Nanobody substitutions against the exodeoxyribonuclease 7 small subunit

The target was the small subunit of bacterial exodeoxyribonuclease 7.

Target sequence: MPAKKLTFEKAVSRLEEIAEKLESGELPLEESLKIFKEGIELSRWCSQVLNQTESDIKKLVKLEGKKFKLEALDLEAEDEA

Starting nanobody, numbered sequentially along the chain: QVQLVESGGGLVQAGGSLRLSCAVSGRTSSVLLVGWFRQAPGKEREFVATIGWSSGATLYADSVKGRFTISRDTAKNMVFLQMNSLKIEDTALYYCAVDTNPGGPPGTKDSDYNYWGQGTQVTVSS

Predicted complex (target, then binder):
Amino acid sequence: MPAKKLTFEKAVSRLEEIAEKLESGELPLEESLKIFKEGIELSRWCSQVLNQTESDIKKLVKLEGKKFKLEALDLEAEDEA
Amino acid sequence: QVQLVESGGGLVQAGGSLRLSCAVSGRTSSVLLVGWFRQAPGKEREFVATIGWSSGATLYADSVKGRFTISRDTAKNMVFLQMNSLKIEDTALYYCAVDTNPGGPPGTKDSDYNYWGQGTQVTVSS
């Protein structure tokens, strides 16, 4: 099973492969639905990994807790959008 | 439309291991995520682990990382939670849950799941 150690880069690579296969239009409907489901799951997984990374970066910026205005300003402005 | 039956709970000494099983039946073609949650007496139900049915992608709560492993067998419609290095604080009623909503969130909250089992009790003694 390829799920033994999934990384963000492997998940994105697989998503690109899925998109290419679906765009080709050559898969039977049932197989297309199966890999589409896989894509939905991987996309949601990637979103959680990004959210966790963003949370970790904010925590690091807080821990530096000084007049380190450049980092905090840039990161916080992006989150409010 | 999806039914879930957990099994494998019991009494185990701290440091020991248990393997929980969840049998998934009914409209299994709609299953996206299968997760494990737990509820200790007097506490809210909390996320333990989740696995994507098609992708095999897994997420774990920080409190169980490195000790618990979620896996699935799509041919048998089974999901497993291997629990190693058990601690007294792992004592809880463990639930299997399924998400069938394609537009749903990442699956780390109990509100993200729309089908639930009845739970299997895990008790860890000192």

Every structure and binding outcome here is a computed prediction, not a measurement.

The first round made S29->D/P106->F in the nanobody, and its predicted hold on the target tightened. The starting design could not be placed reliably, but this one could. In CDR1, D29 formed a backbone hydrogen bond to target K37, while in CDR3, F106 lay against target E41, R44 and W45. An aromatic ring suits a tryptophan and the long stems of charged side chains, though the round did not separate the two substitutions. The pair became the incumbent.

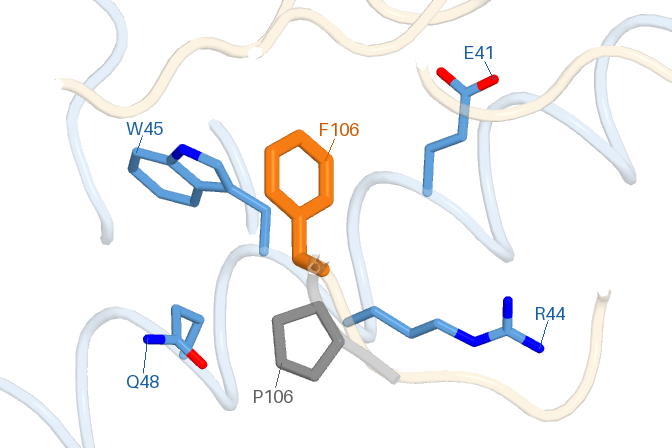
P106->F beside target E41, R44, W45 and Q48, with the old side chain gray, the new one orange and target residues blue. The close-ups each come from a single predicted structure, whose polar contacts are dashed; the discussion ignores those that don't recur across predictions.

Round two, G103->D/G104->P in CDR3, was predicted to reduce affinity sharply. G103 had grazed target R44 and the backbone of G104 had hydrogen-bonded to it, but the variant had no dependable binding position. Glycine allows backbone shapes that other residues resist, so the loop may have lost its fit around the arginine. Neither substitution was kept.

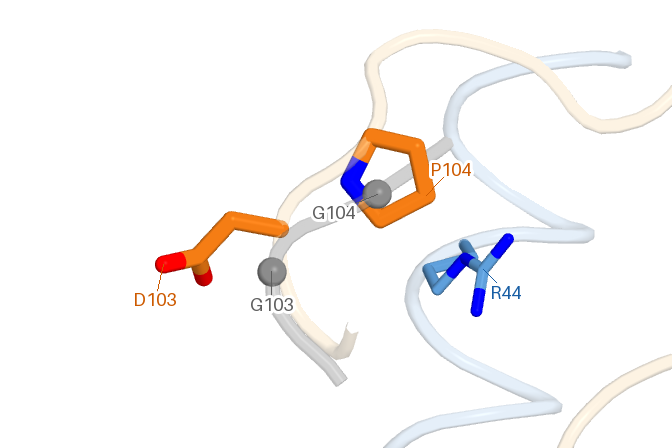
G103->D/G104->P near target R44.

Variant T58->V, in round three, showed essentially no change in predicted affinity. This CDR2 residue hydrogen-bonded to target W45 through its backbone, and valine did the same. The threonine hydroxyl seemed dispensable, and the incumbent stayed.

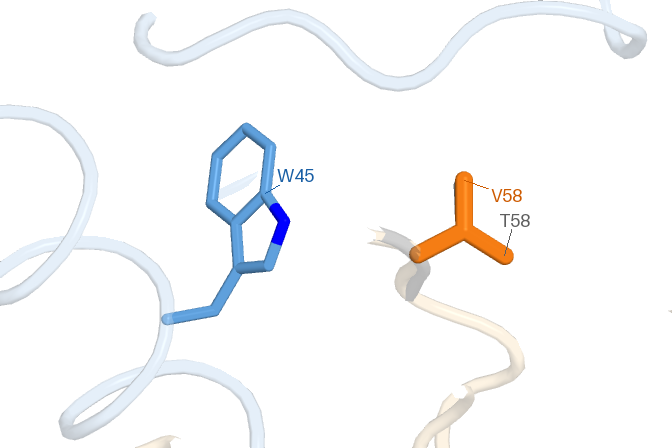
T58->V next to target W45.

With S30->N/L59->P in round four, binding would probably be badly compromised. S30 had only brushed target K37, whereas L59 in CDR2 had rested on target W45 and Q48. The variant could not be placed with confidence and was dropped. Proline may have removed useful hydrophobic contact and distorted the backbone, but asparagine's share of the loss was unknown.

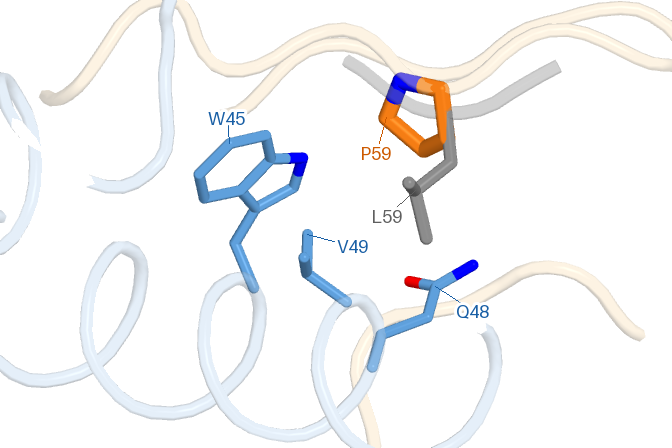
L59->P with target W45, Q48 and V49.

In round five, S54->D/F106->N likely disfavored complex formation strongly. S54 in CDR2 had touched target K37 and E38 and made a backbone hydrogen bond to target E41, and F106 had covered target E41, R44 and W45. No reliable complex emerged. An aspartate near glutamates or the loss of the ring could each have been responsible, and the incumbent stood.

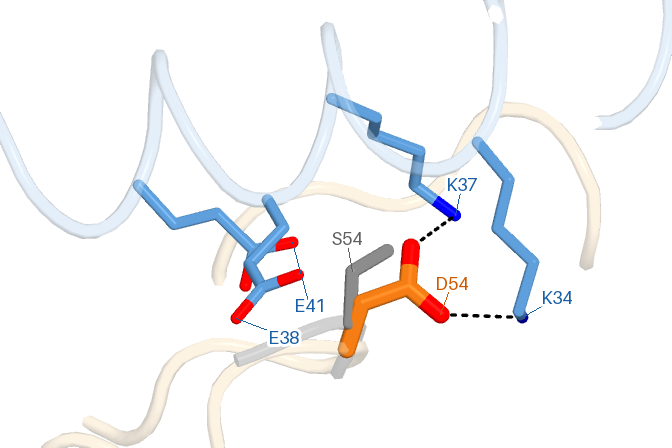
S54->D among target K34, K37, E38 and E41.

Round six, G52->T in CDR2, was a predicted step back from the incumbent. Threonine pressed against target E41, which glycine had scarcely reached. Nanobody S54 gained a hydrogen bond to that glutamate, P105 a backbone bond to target R44, and F106 a contact with target Q48. However, the backbone bonds from D29 to target K37 and from W53 to target E41 disappeared, as did the contact of S54 with K37. The added bulk may have shifted the loops, and it was not kept.

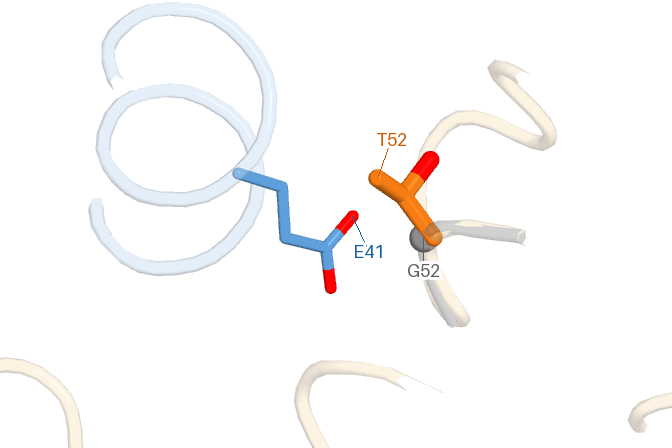
G52->T beside target E41.

With P102->E in round seven, the modelled hold loosened. The backbone of this CDR3 proline had hydrogen-bonded to target R44, while glutamate only skimmed target I40 and R44. An acid near an arginine might look attractive, but no salt bridge appeared. Proline stayed, and its rigidity may have helped position the backbone.

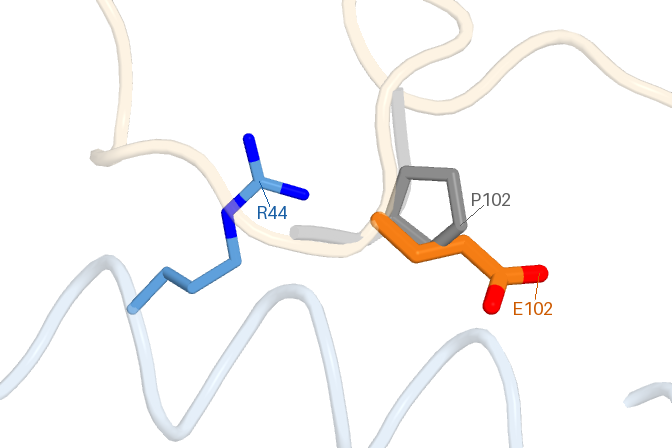
P102->E near target R44.

Round eight's A57->D was a strongly affinity-reducing change in the prediction. The CDR2 alanine had sat against target W45, and with aspartate no convincing complex was found. Burying a carboxylate against a largely nonpolar ring would cost it its surrounding water, a plausible reason for the loss. Alanine was retained.

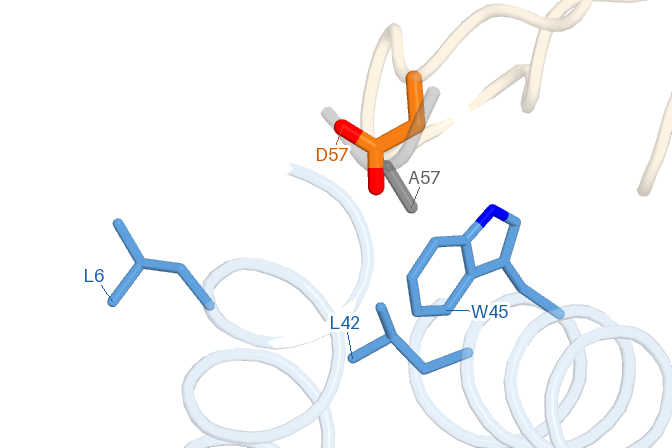
A57->D with target L6, L42 and W45.

Variant S54->K, in round nine, brought a large loss in predicted affinity. Serine had fitted against target K37 and E38 with its backbone bonded to target E41, but the lysine variant had no trustworthy placement and was set aside. Nearby glutamates were not enough to make a positive charge welcome, perhaps because lysine is long and target K37 was also close.

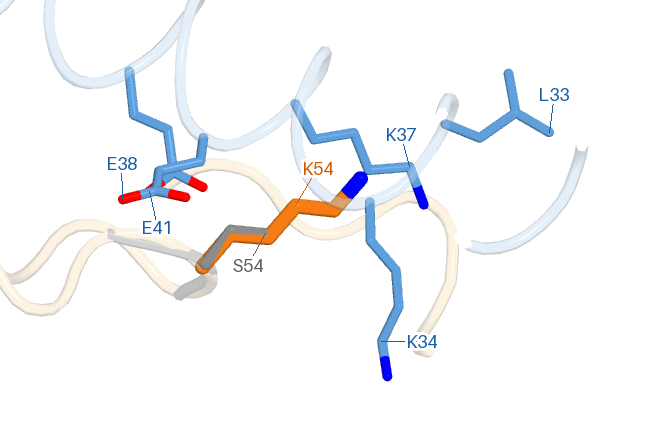
S54->K laid onto the earlier design's pose, with target L33, K34, K37, E38 and E41.

If round ten's G52->E/P102->H were made, binding would probably suffer greatly. G52 had lightly touched target E41 and P102 had made a backbone bond to target R44, but the variant could not be positioned reliably. It put an acid near an acid and gave up the proline's rigidity. Each position had already fared worse with a single substitution, so either could have contributed. Both were discarded.

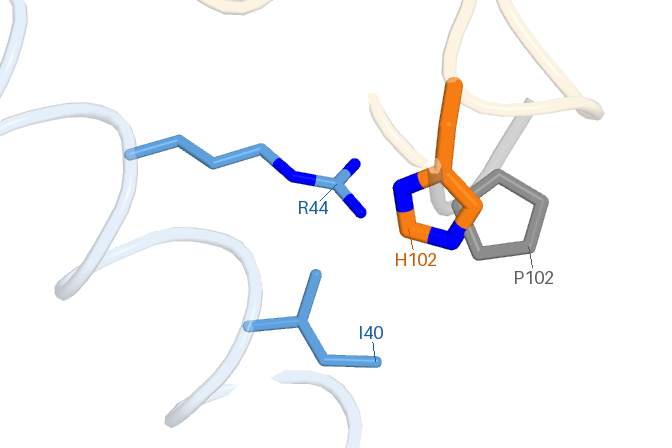
P102->H laid onto the earlier design's pose, with target I40 and R44.

In round eleven, S54->H likely favored complex formation. Histidine kept serine's contacts with target K37 and E38 and the backbone bond to target E41, and it also leaned against E41 and hydrogen-bonded to it through the side chain. A compact polar ring that need not carry a charge may suit this mixed-charge patch better than lysine did. H54 joined D29 and F106 in the new incumbent.

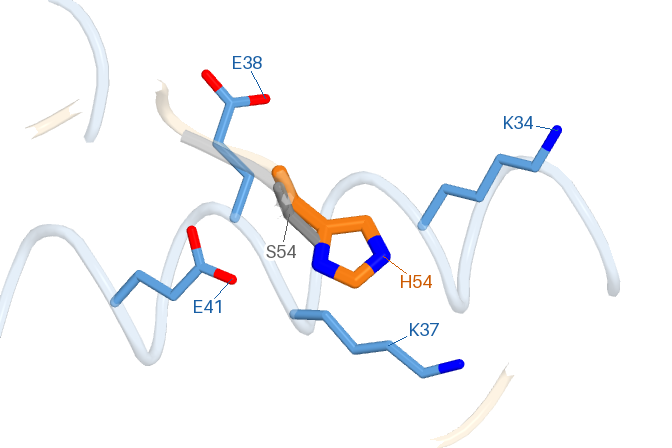
S54->H among target K34, K37, E38 and E41.

Round twelve, L59->I, came out about level with the incumbent in predicted binding. Isoleucine lay against target W45 and Q48 just as leucine had, suggesting that either hydrophobic shape would serve. Leucine stayed.

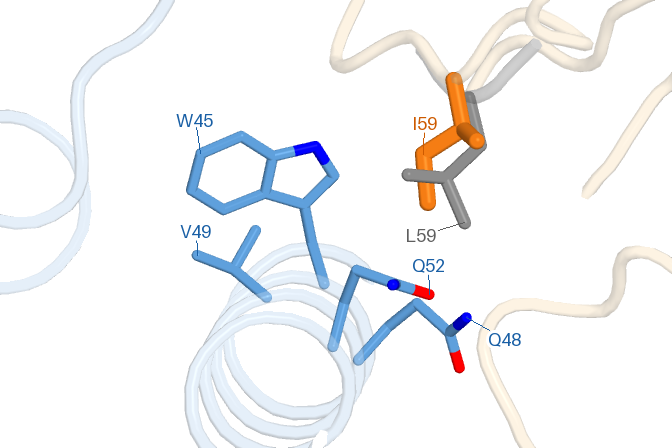
L59->I with target W45, Q48, V49 and Q52.

With H54->I in round thirteen, the predicted grip weakened. Isoleucine preserved the contacts with target E38 and E41 and the backbone bond to E41, but it touched target K34 in place of K37 and could not make histidine's side-chain hydrogen bond. A wholly nonpolar group seemed a poorer match for these charged neighbors, and histidine remained.

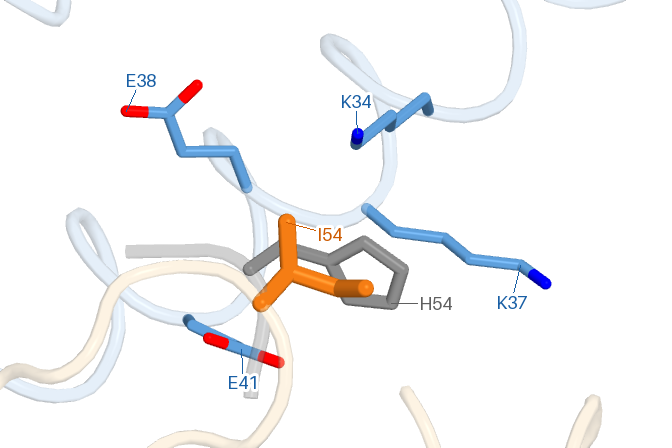
H54->I beside target K34, K37, E38 and E41.

Round fourteen's L32->Y in CDR1 was predicted to enhance affinity. Leucine had contacted target K37 and E41, and tyrosine kept both while reaching target I40. Elsewhere in the nanobody, L33 came to rest on target R44, P102 on target I40 and F106 on target Q48. The broader ring may have filled space along the helix and helped CDR1 and CDR3 settle together. Y32 was carried into the incumbent.

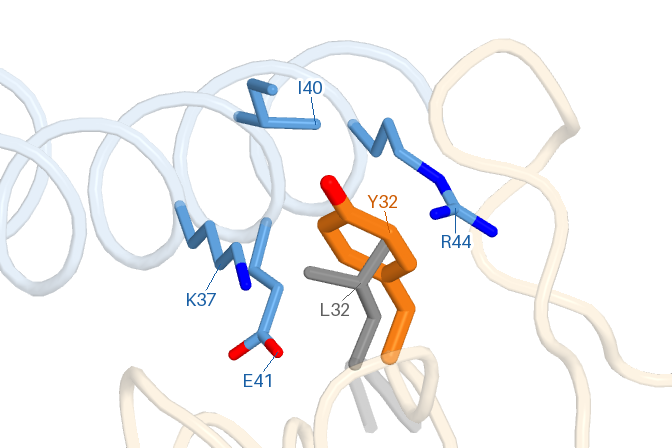
L32->Y with target K37, I40, E41 and R44.

Variant T58->A, in round fifteen, left predicted affinity about where it was. The backbone bond to target W45 survived, and nanobody P102 picked up a backbone bond to target R44 without evident benefit. As with valine, the side chain at 58 seemed to matter little. Threonine was kept.

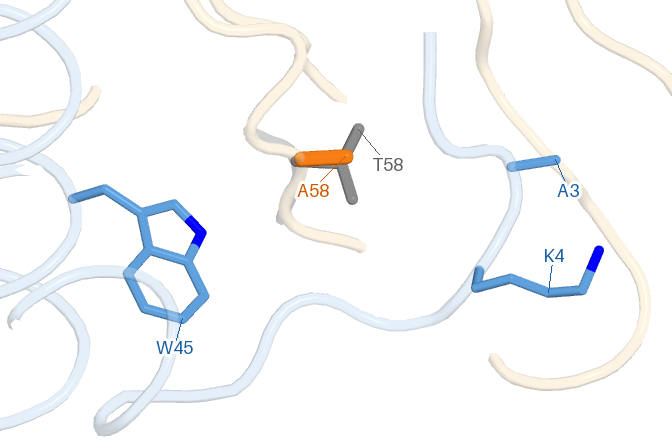
T58->A with target A3, K4 and W45.

With S55->M in round sixteen, binding would probably be severely impaired. Methionine kept the CDR2 serine's contacts with target E38, E41 and L42 and its backbone bond to E41, but lost the side-chain hydrogen bond to that glutamate. Nanobody L33 also came away from target R44 and F106 from target E41, although P102 gained a backbone bond to R44. The site appeared to need serine's hydroxyl, its small size or both, so serine stayed.

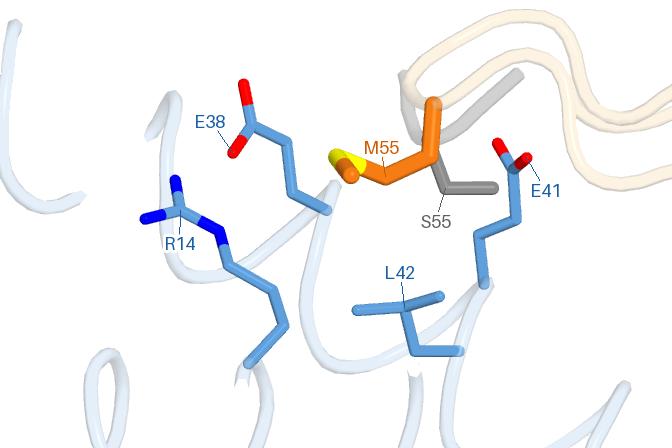
S55->M among target R14, E38, E41 and L42.

Round seventeen tried H54->I again, now alongside Y32, and it likely disfavored complex formation. Isoleucine again traded target K37 for K34, while nanobody Y32 lost contact with target E41 and P102 with target I40. In this incumbent, histidine showed no side-chain hydrogen bond to E41, so that bond alone could not explain its advantage. Its shape and contact with K37 may also have counted, and it was retained.

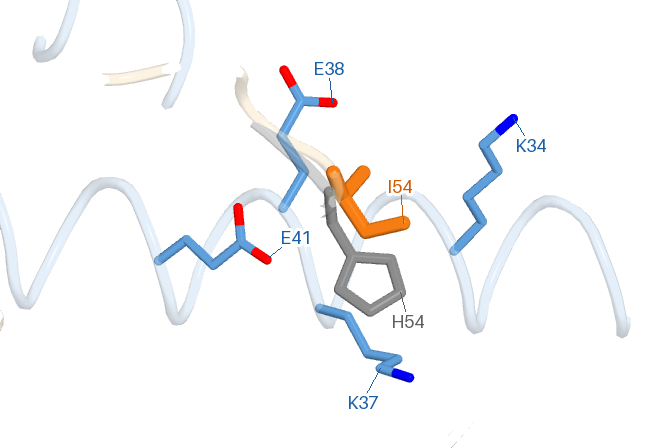
H54->I in the Y32 background, with target K34, K37, E38 and E41.

Round eighteen, F106->N by itself, fell far behind the incumbent in predicted binding. Phenylalanine had spanned target E41, R44, W45 and Q48. Asparagine reached only Q48, albeit with a hydrogen bond, and nanobody P102 lost contact with target I40. A small polar group evidently could not replace the ring's broad surface, which may also explain some of the loss in round five. F106 stayed.

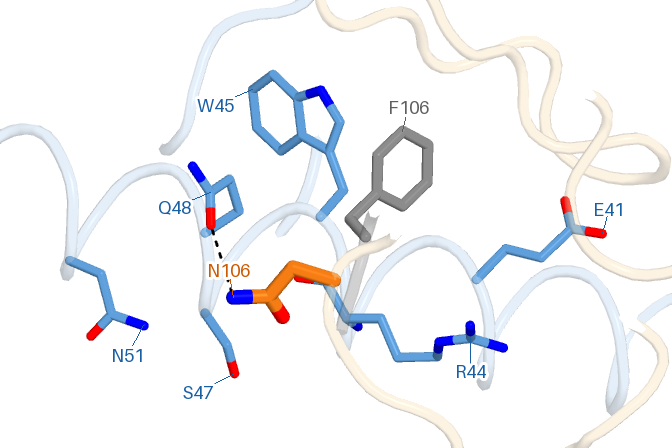
F106->N with target E41, R44, W45, S47, Q48 and N51.

With D29->I/P105->G in round nineteen, the computed hold slackened. Both positions kept their backbone bonds, 29 to target K37 and 105 to target R44, but nanobody F106 lost contact with target E41. Glycine may have loosened CDR3, or removing an acid near a lysine may have hurt. The contacts did not settle which, and the pair was not adopted.

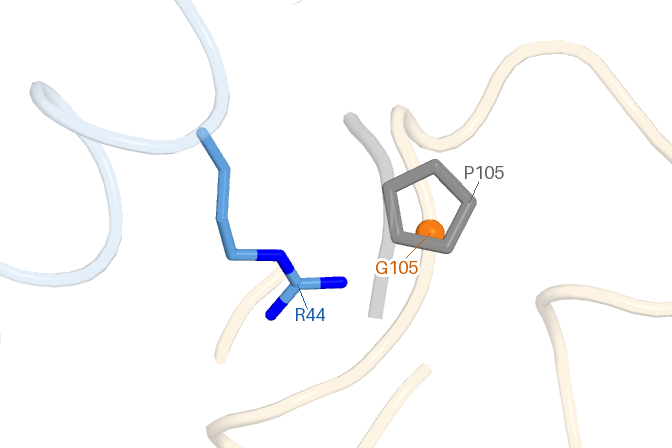
P105->G near target R44.

The best design overall was therefore the incumbent from round fourteen, carrying S29->D/L32->Y/S54->H/P106->F. Its predicted binding was far better than that of the start, though its modelled interface was only moderately confident.

Final sequence: QVQLVESGGGLVQAGGSLRLSCAVSGRTDSVYLVGWFRQAPGKEREFVATIGWHSGATLYADSVKGRFTISRDTAKNMVFLQMNSLKIEDTALYYCAVDTNPGGPFGTKDSDYNYWGQGTQVTVSS

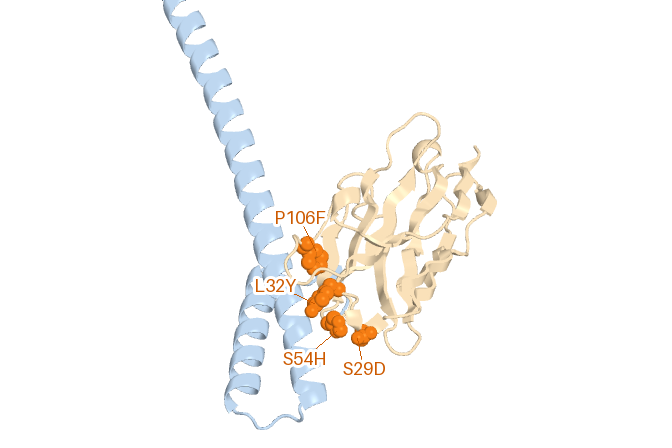
The whole final complex, with the target pale blue, the nanobody pale orange and the side chains that differ from the start as orange spheres.

The predictions favor a binder that covers the target's helical face from K37 to Q48, centered on E41, R44 and W45. On the nanobody, they favor aromatic rings at 32, against target K37, I40 and E41, and at 106, across target E41, R44, W45 and Q48. Target E41 takes backbone hydrogen bonds from nanobody W53, H54 and S55, with histidine the best residue tried at 54 and a small hydroxyl side chain preferred at 55. Target W45 suits nonpolar neighbors, with alanine at 57 and leucine or isoleucine at 59, while 58 works through its backbone and accepts threonine, valine or alanine.

Target R44 is held by a salt bridge from nanobody D99, contact with L33 and backbone bonds from N101, G104 and P105. The predictions favor keeping the prolines and glycines of that CDR3 stretch, though only P102 was tested alone. They weigh against added bulk at 52, lysine or isoleucine at 54, methionine at 55, an acid at 57 or 102, and a small polar residue at 106. Around this charged surface, they favor close fit and preserved loop shape over simply adding an opposite charge.